The target was an RRM domain-containing protein from Protostomia.

Target sequence: MILFLLGQSLGYGFVNYVRQEDALKAVSTLNGLRLQNKTIKVSFARPSSESIKGANLYVSGLPKSMSQPELENLFRPYGQIITSRILSDNITG

Starting nanobody, numbered sequentially along the chain: EVQLVESGGGLVQAGGSLGLSCSASGLDFIDYMYGWYRQAPGKQREFVARIMFDDDTDYADTVKGRFTISRDNAKNTVYLQMNSLKPEDTAVYYCSSQNKYGRSYWGQGTLVTVSS

Co-folded model of the target and the binder:
């Protein structure tokens, strides 16, 4: 049985901090971190045409088993988080 | 308004090659990730290939080594090069986009028929 309504993690995500300096600390500390035989990559996300408050980070190399709360906990020590998101497969669009 | 329009489908013999294109409009092209999905008659839609915001790619096991996803940011176009085609690859192929907030858009699909 294939569960088309349940997206699976792609191993990528976004974390948006209130302060840019906190995002910089997160990048400098977490980029290159080994986690469950994966190396995570953390960088600033590209600006969008929409105004984005805070400082948004793009994260890749996450274990596919990592949940959004786990992602948030990993980034929490570096500052106040506005939002975090795990990207999922949207096969049933 | 966001629109994705697939093209390039057709009839091809097994072992042949075919290139699909997906023209995207109404969006800032580089702010999306893109994917190809397919649906054969009587079957559920399945993932084929994906290109991420940073151009990292992923493929279904059934197409690895035969299919290549790419994009041309200057042309707002996503491609799927399909080589070594098999009758099992016969399906309607759909282009999909997803922004960083999880919102998705789909094209209408293009039919690929692979004959033996």

All structures and outcomes described here were predicted by computation, not measured.

## Round 1

The binder received three CDR3 edits: Q to M at position 98, K to E at 100 and G to N at 102. Q98 had hydrogen-bonded to the backbone of target S88, K100 had rested against target F14, and G102 had lacked a steady partner. As a result of these edits, predicted affinity increased, and the variant became the current lead.

M98 lay against target N90, while E100 kept the F14 contact and hydrogen-bonded to target N56. N102 touched target L87 and hydrogen-bonded to target S88 and N90. The added polar contacts probably helped, although no edit was tested alone.

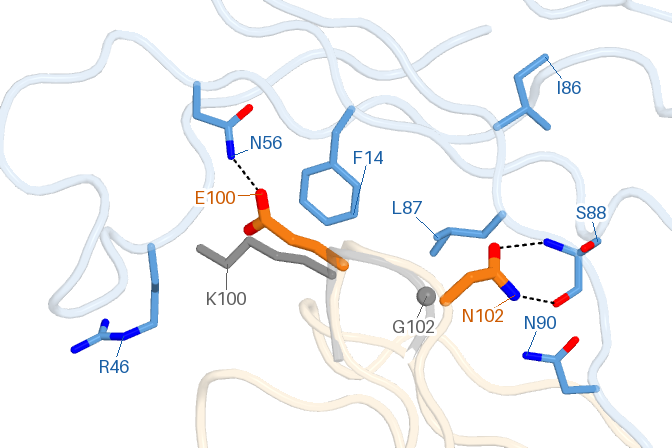
K to E at 100 and G to N at 102 (old side chains gray, new orange), with target F14, N56, S88 and N90 in blue. Each close-up shows one of several predicted models, with close polar atoms joined by dashes; the text counts only contacts that most of the models share.

## Round 2

The CDR2 edits were F to N at position 53 and D to L at 54. F53 had contacted target F14, Y58 and L87, and D54 only Y58. The binder bearing both was predicted to engage the target more tightly than the current lead, and replaced it.

N53 sat among target F14, A45, R46 and Y58, hydrogen-bonding to the R46 backbone, while L54 met R46 and Y58. Binder D28 and D31 gained hydrogen bonds to target S49. An amide can satisfy exposed backbone as a phenyl ring cannot, and leucine may better suit the neighboring tyrosine.

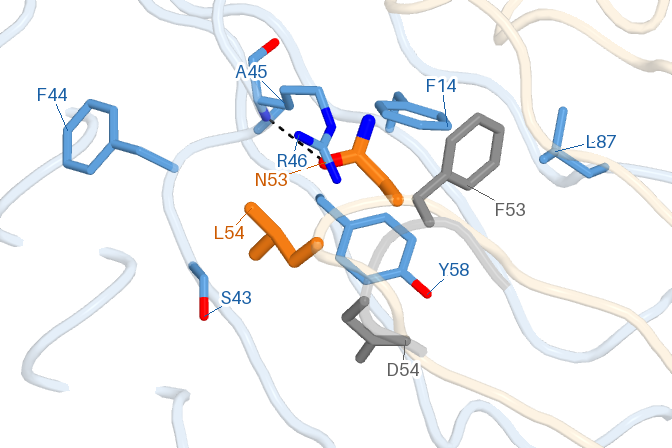
F to N at 53 and D to L at 54, with target F14, R46 and Y58.

## Round 3

D to A at position 58 accompanied Y to P at 101. D58 had grazed target Y12, and Y101 had leaned on target R85. Compared with the current lead, the variant's predicted binding was far worse, and it was dropped.

No reliable pose emerged, so contacts cannot explain the loss. Proline may have distorted CDR3.

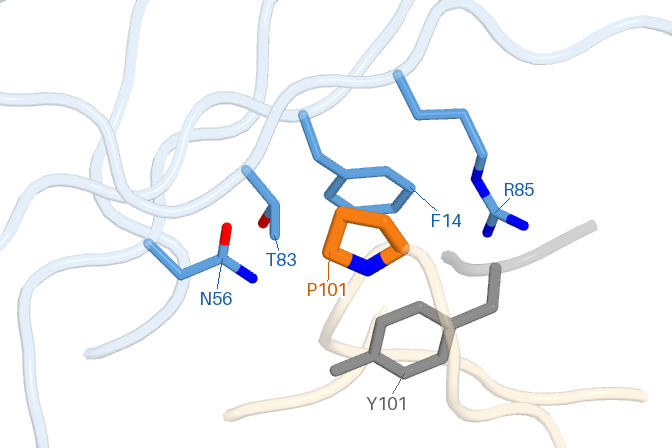
Y to P at 101, near target R85.

## Round 4

The edits were D to E at positions 28 and 58, and D to N at 55. D28 had hydrogen-bonded to target S49, D55 had formed a salt bridge with target R46, and D58 had brushed target Y12. Predicted affinity fell sharply as a result, and the lead stood.

E28 and N55 had no steady partners, and E58 made only glancing contacts. Even conservative edits alter reach or charge, which these polar pairings probably depended on.

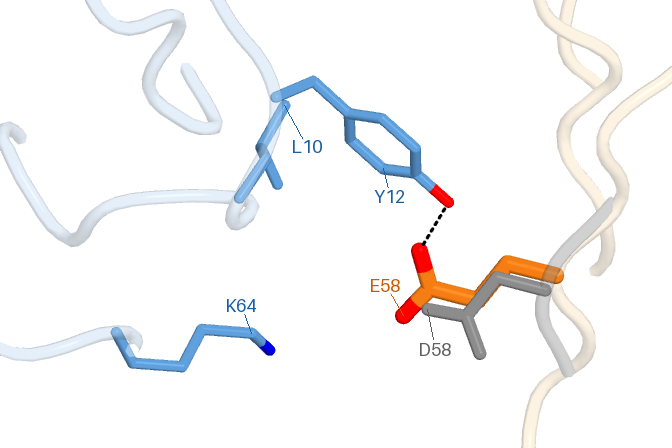
D to E at 58, with target L10, Y12 and K64.

## Round 5

M to L at position 98 came with N to H at 102. In the current lead, M98 touched target L10 and L87, and N102 engaged target L87, S88 and N90. The edited binder was predicted to hold the target less tightly and was set aside.

L98 kept only L87, while H102 kept L87 and S88 but lost the backbone hydrogen bond to N90. Leucine's shorter reach or histidine's bulk may have loosened the fit.

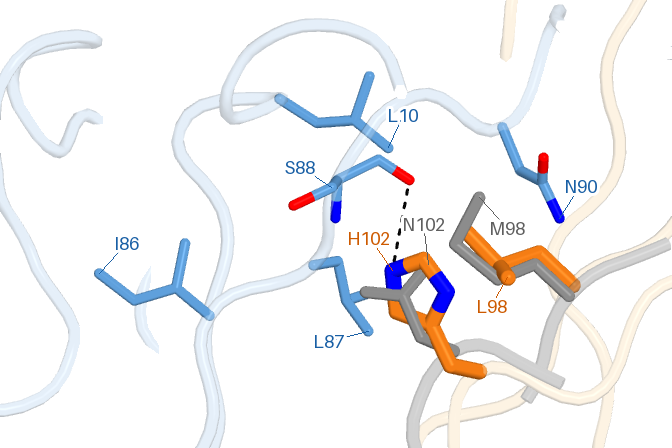
M to L at 98 and N to H at 102, with target L10, L87 and N90.

## Round 6

This round combined D to E at positions 55 and 56 with S to R at 104. D55 had paired with target R46; D56 had hydrogen-bonded to target Y58 and S60, and S104 to target N90. Computed binding was judged far worse than that of the lead, which was retained.

The pose shifted. E56 and R104 formed salt bridges with target K41 and D89 respectively, but E55 lost R46 and CDR1 lost bonds to target S49. The new ion pairs apparently could not compensate.

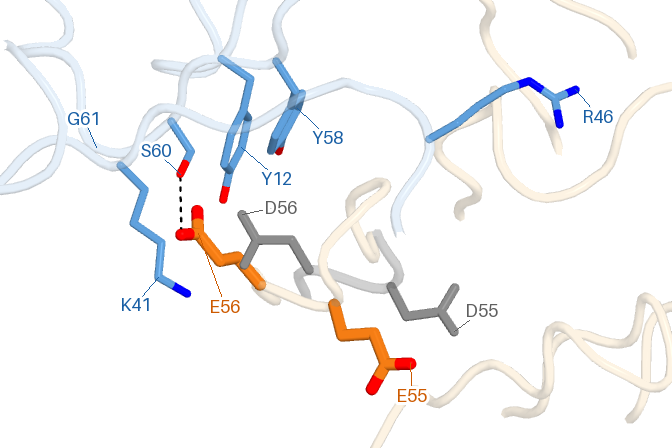
D to E at 55 and 56, with target K41, R46 and S60.

## Round 7

The edits were D to N at position 31, R to Q at 50 and Y to F at 101. D31 had engaged target S48 and S49, R50 target L10 and D89, and Y101 target R85. These edits greatly lowered predicted affinity and were discarded.

F101 still touched R85, but N31 lost the S49 hydrogen bonds and Q50 the D89 salt bridge, suggesting that removing one or both charges was costly.

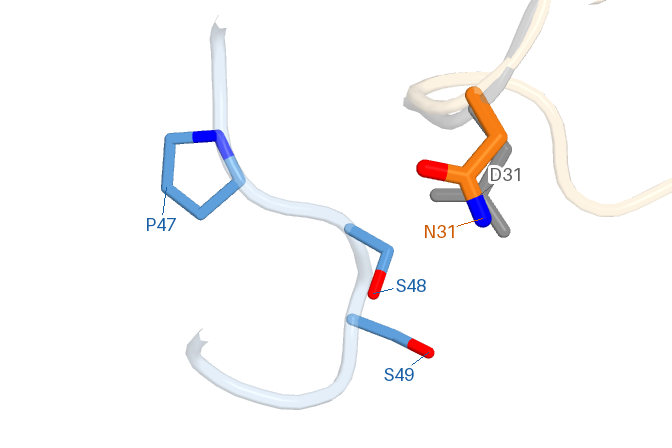
D to N at 31, with target P47, S48 and S49.

## Round 8

D to E at position 31 joined L to T at 54 and Y to K at 101. D31 had contacted target S48 and S49, L54 target R46 and Y58, and Y101 target R85. This binder was expected to engage far less tightly than the current lead, which remained.

Its placement was too uncertain to assign contacts. Repulsion between lysine and R85 is one possible cause.

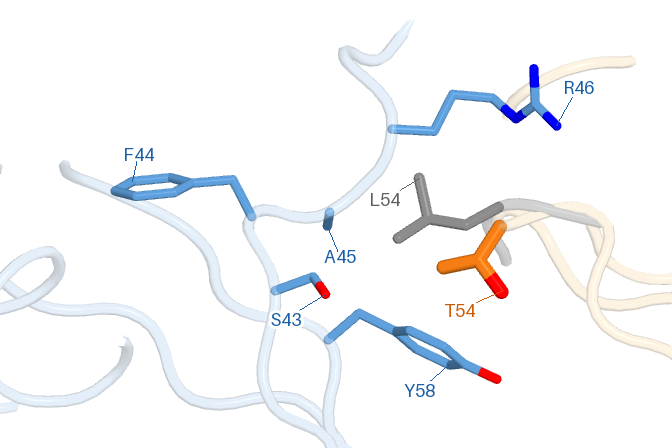
L to T at 54, overlaid on the earlier pose, with target R46 and Y58.

## Round 9

The edits were R to S at position 50, D to N at 55 and Y to L at 101. R50 and D55 had formed salt bridges with target D89 and R46, and Y101 had touched target R85. Against the lead, predicted binding was much worse, and the variant was rejected.

It could not be placed confidently, perhaps because both bridging charges were gone.

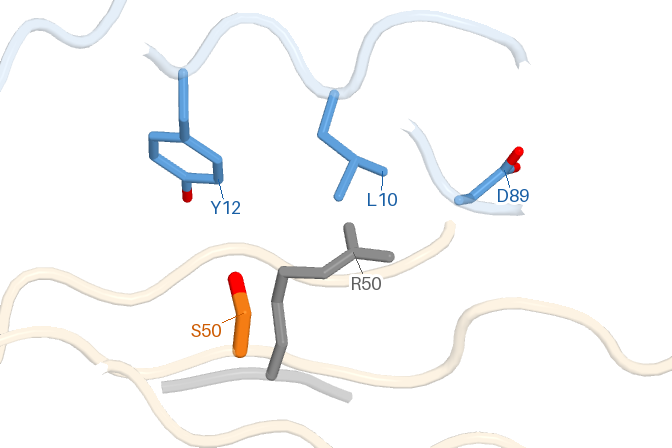
R to S at 50, with target L10, Y12 and D89.

## Round 10

D to S at position 55 and D to N at 58 replaced a partner of target R46 and a light contact with target Y12. Modelled affinity dropped steeply as a result, leaving the lead unchanged.

N58 still grazed Y12, but S55 made no steady contact. Binder D28 and D31 paired with R46 and lost bonds to target S49, as though the unpartnered arginine had drawn CDR1 away.

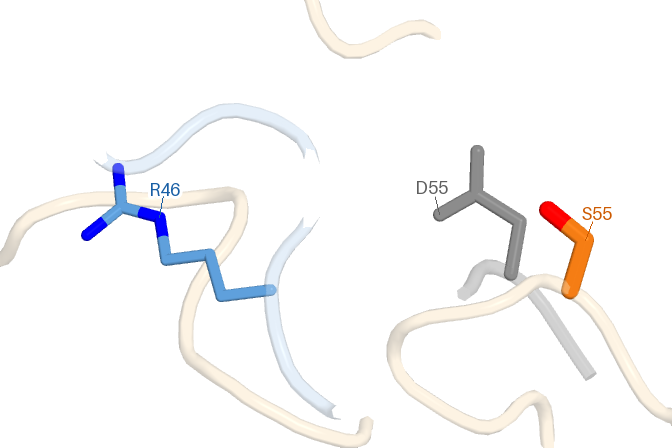
D to S at 55, beside target R46.

## Round 11

N to I at position 53 came with two reversions, L to D at 54 and N to G at 102. N53 and L54 had both contacted target R46 and Y58, and N102 target L87, S88 and N90. The resulting binder was predicted to grip far less tightly and was not kept.

In a shifted pose, I53 touched only target F14, D54 only Y58, and G102 almost nothing. Losing both asparagines' hydrogen bonds probably contributed.

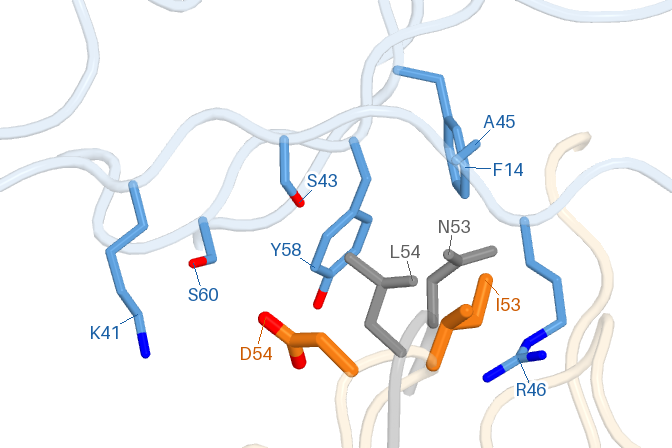
N to I at 53 and L to D at 54, with target F14, R46 and Y58.

## Round 12

The edits were N to F at position 102 and S to G at 104. Both old residues had hydrogen-bonded to target N90, and N102 also to target S88. Predicted binding was judged far poorer, so the lead stayed.

F102 touched only target L87, and G104 had no steady partner. This target loop seemed to favor hydrogen bonding over nonpolar bulk.

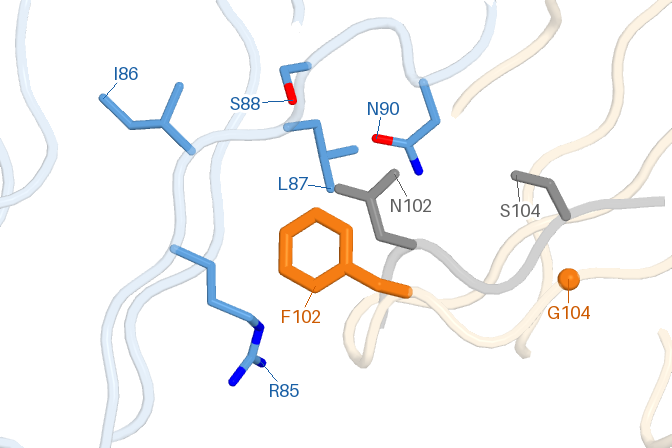
N to F at 102 and S to G at 104, with target L87, S88 and N90.

## Round 13

D to S at position 28 and D to L at 55 replaced partners of target S49 and R46. Predicted affinity consequently decreased greatly, and neither edit was kept.

Neither new residue held a steady contact, and binder D31 lost its S49 bonds. Serine may have been too short, and leucine could not form a salt bridge.

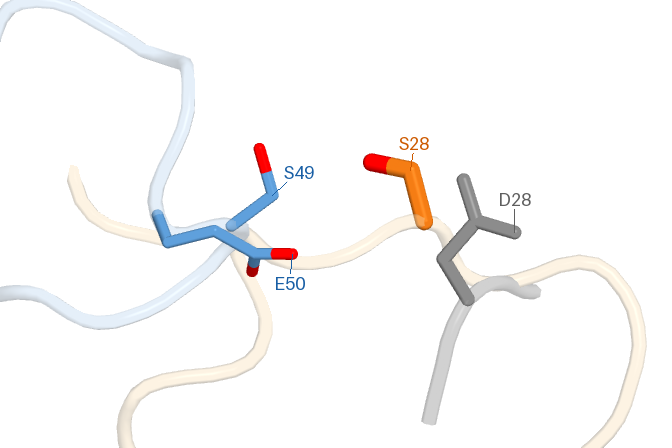
D to S at 28, with target S49 and E50.

## Round 14

The edits were I to L at position 30, D to W at 31 and S to R at 104. I30 and D31 had contacted target S49, and S104 target N90. The binder bearing them was modelled as engaging much more weakly, and the lead held.

L30 disengaged, W31 lay against target A45 and R46, and R104 paired with target D89. Tryptophan probably suited the small, polar S49 site poorly.

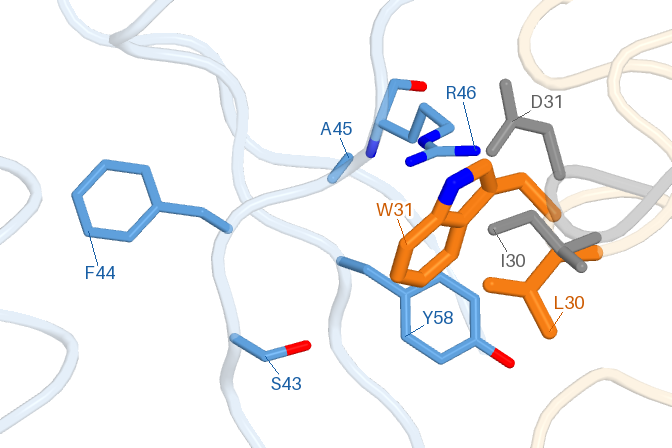
I to L at 30 and D to W at 31 near target A45 and R46, with the old binder overlaid on the new pose.

## Round 15

D to L at position 31 accompanied Y to H at 101. D31 had engaged target S48 and S49, and Y101 target R85. Computed binding compared very poorly with the current lead's, and the variant was dropped.

Like tryptophan, L31 moved to target A45 and R46, plausibly because its side chain could not accept hydrogen bonds from S49. H101 merely skimmed target R85 and L87.

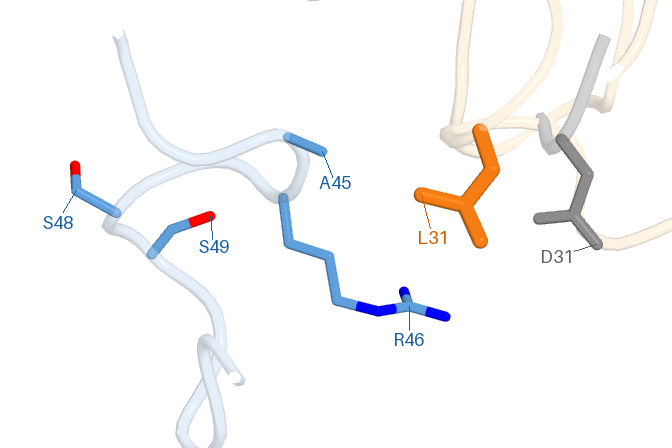
D to L at 31, with target A45, R46 and S49.

## Round 16

I to L at position 30 and D to S at 55 altered residues that had met target S49 and R46. With these edits, expected affinity fell far below that of the lead, which was kept.

L30 only brushed target S48, and S55 had no steady partner. CDR1 again lost S49 bonds, hinting that binder D55 helped maintain that arrangement.

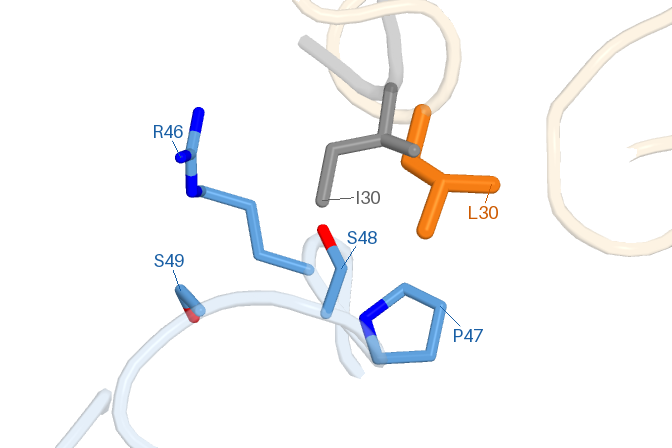
I to L at 30, with target S48 and S49.

## Round 17

The edits were Y to E at position 101 and N to F at 102. Y101 had rested on target R85, and N102 had engaged target L87, S88 and N90. This binder was predicted to engage far less tightly than the current lead and was discarded.

Despite its complementary charge, E101 scarcely reached R85. F102 touched R85 and L87 without hydrogen bonding, again probably a poor exchange.

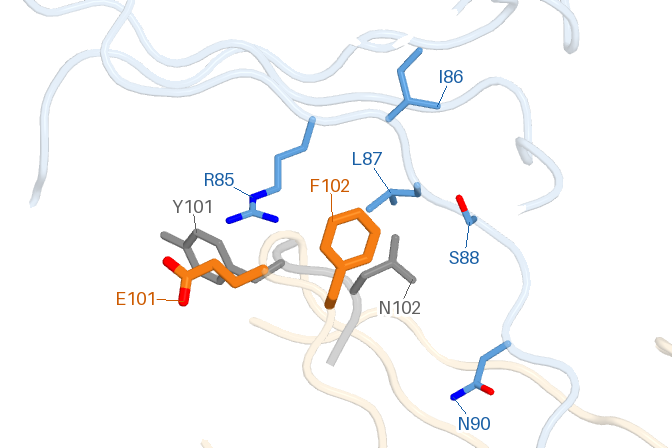
Y to E at 101 and N to F at 102, with target R85, L87 and S88.

## The resulting design

The best design carried the five edits of rounds 1 and 2 and was predicted to bind far better than the start.

Final sequence: EVQLVESGGGLVQAGGSLGLSCSASGLDFIDYMYGWYRQAPGKQREFVARIMNLDDTDYADTVKGRFTISRDNAKNTVYLQMNSLKPEDTAVYYCSSMNEYNRSYWGQGTLVTVSS

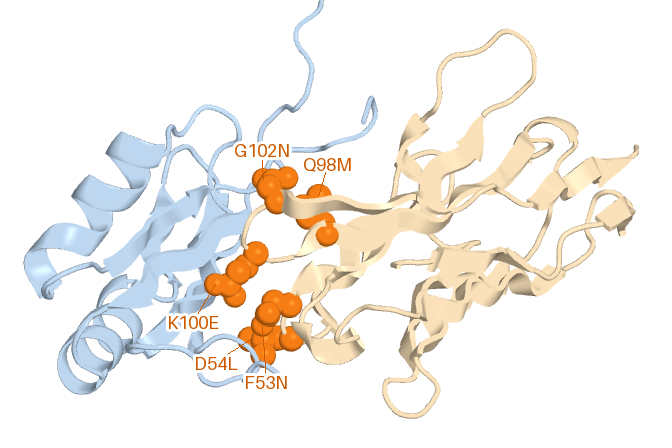
The final complex, with the target pale blue, the binder pale orange and side chains differing from the start as orange spheres.

Because edits came in groups, preferences at single positions remain inferences. The predictions favored asparagines at binder positions 53 and 102, bonding to target loop backbone, and E100 to reach target N56. They favored nonpolar packing by L54 on target R46 and Y58 and by M98 on target L10 and L87, with aromatic Y101 against target R85.

They also favored keeping binder D55 and R50 opposite target R46 and D89, short acidic D28 and D31 at target S49, and the hydrogen bonds of binder D56 and S104. The changes to avoid, by these predictions, were neutralizing those salt bridges, lengthening the aspartates, and placing bulky side chains at binder positions 31 or 102.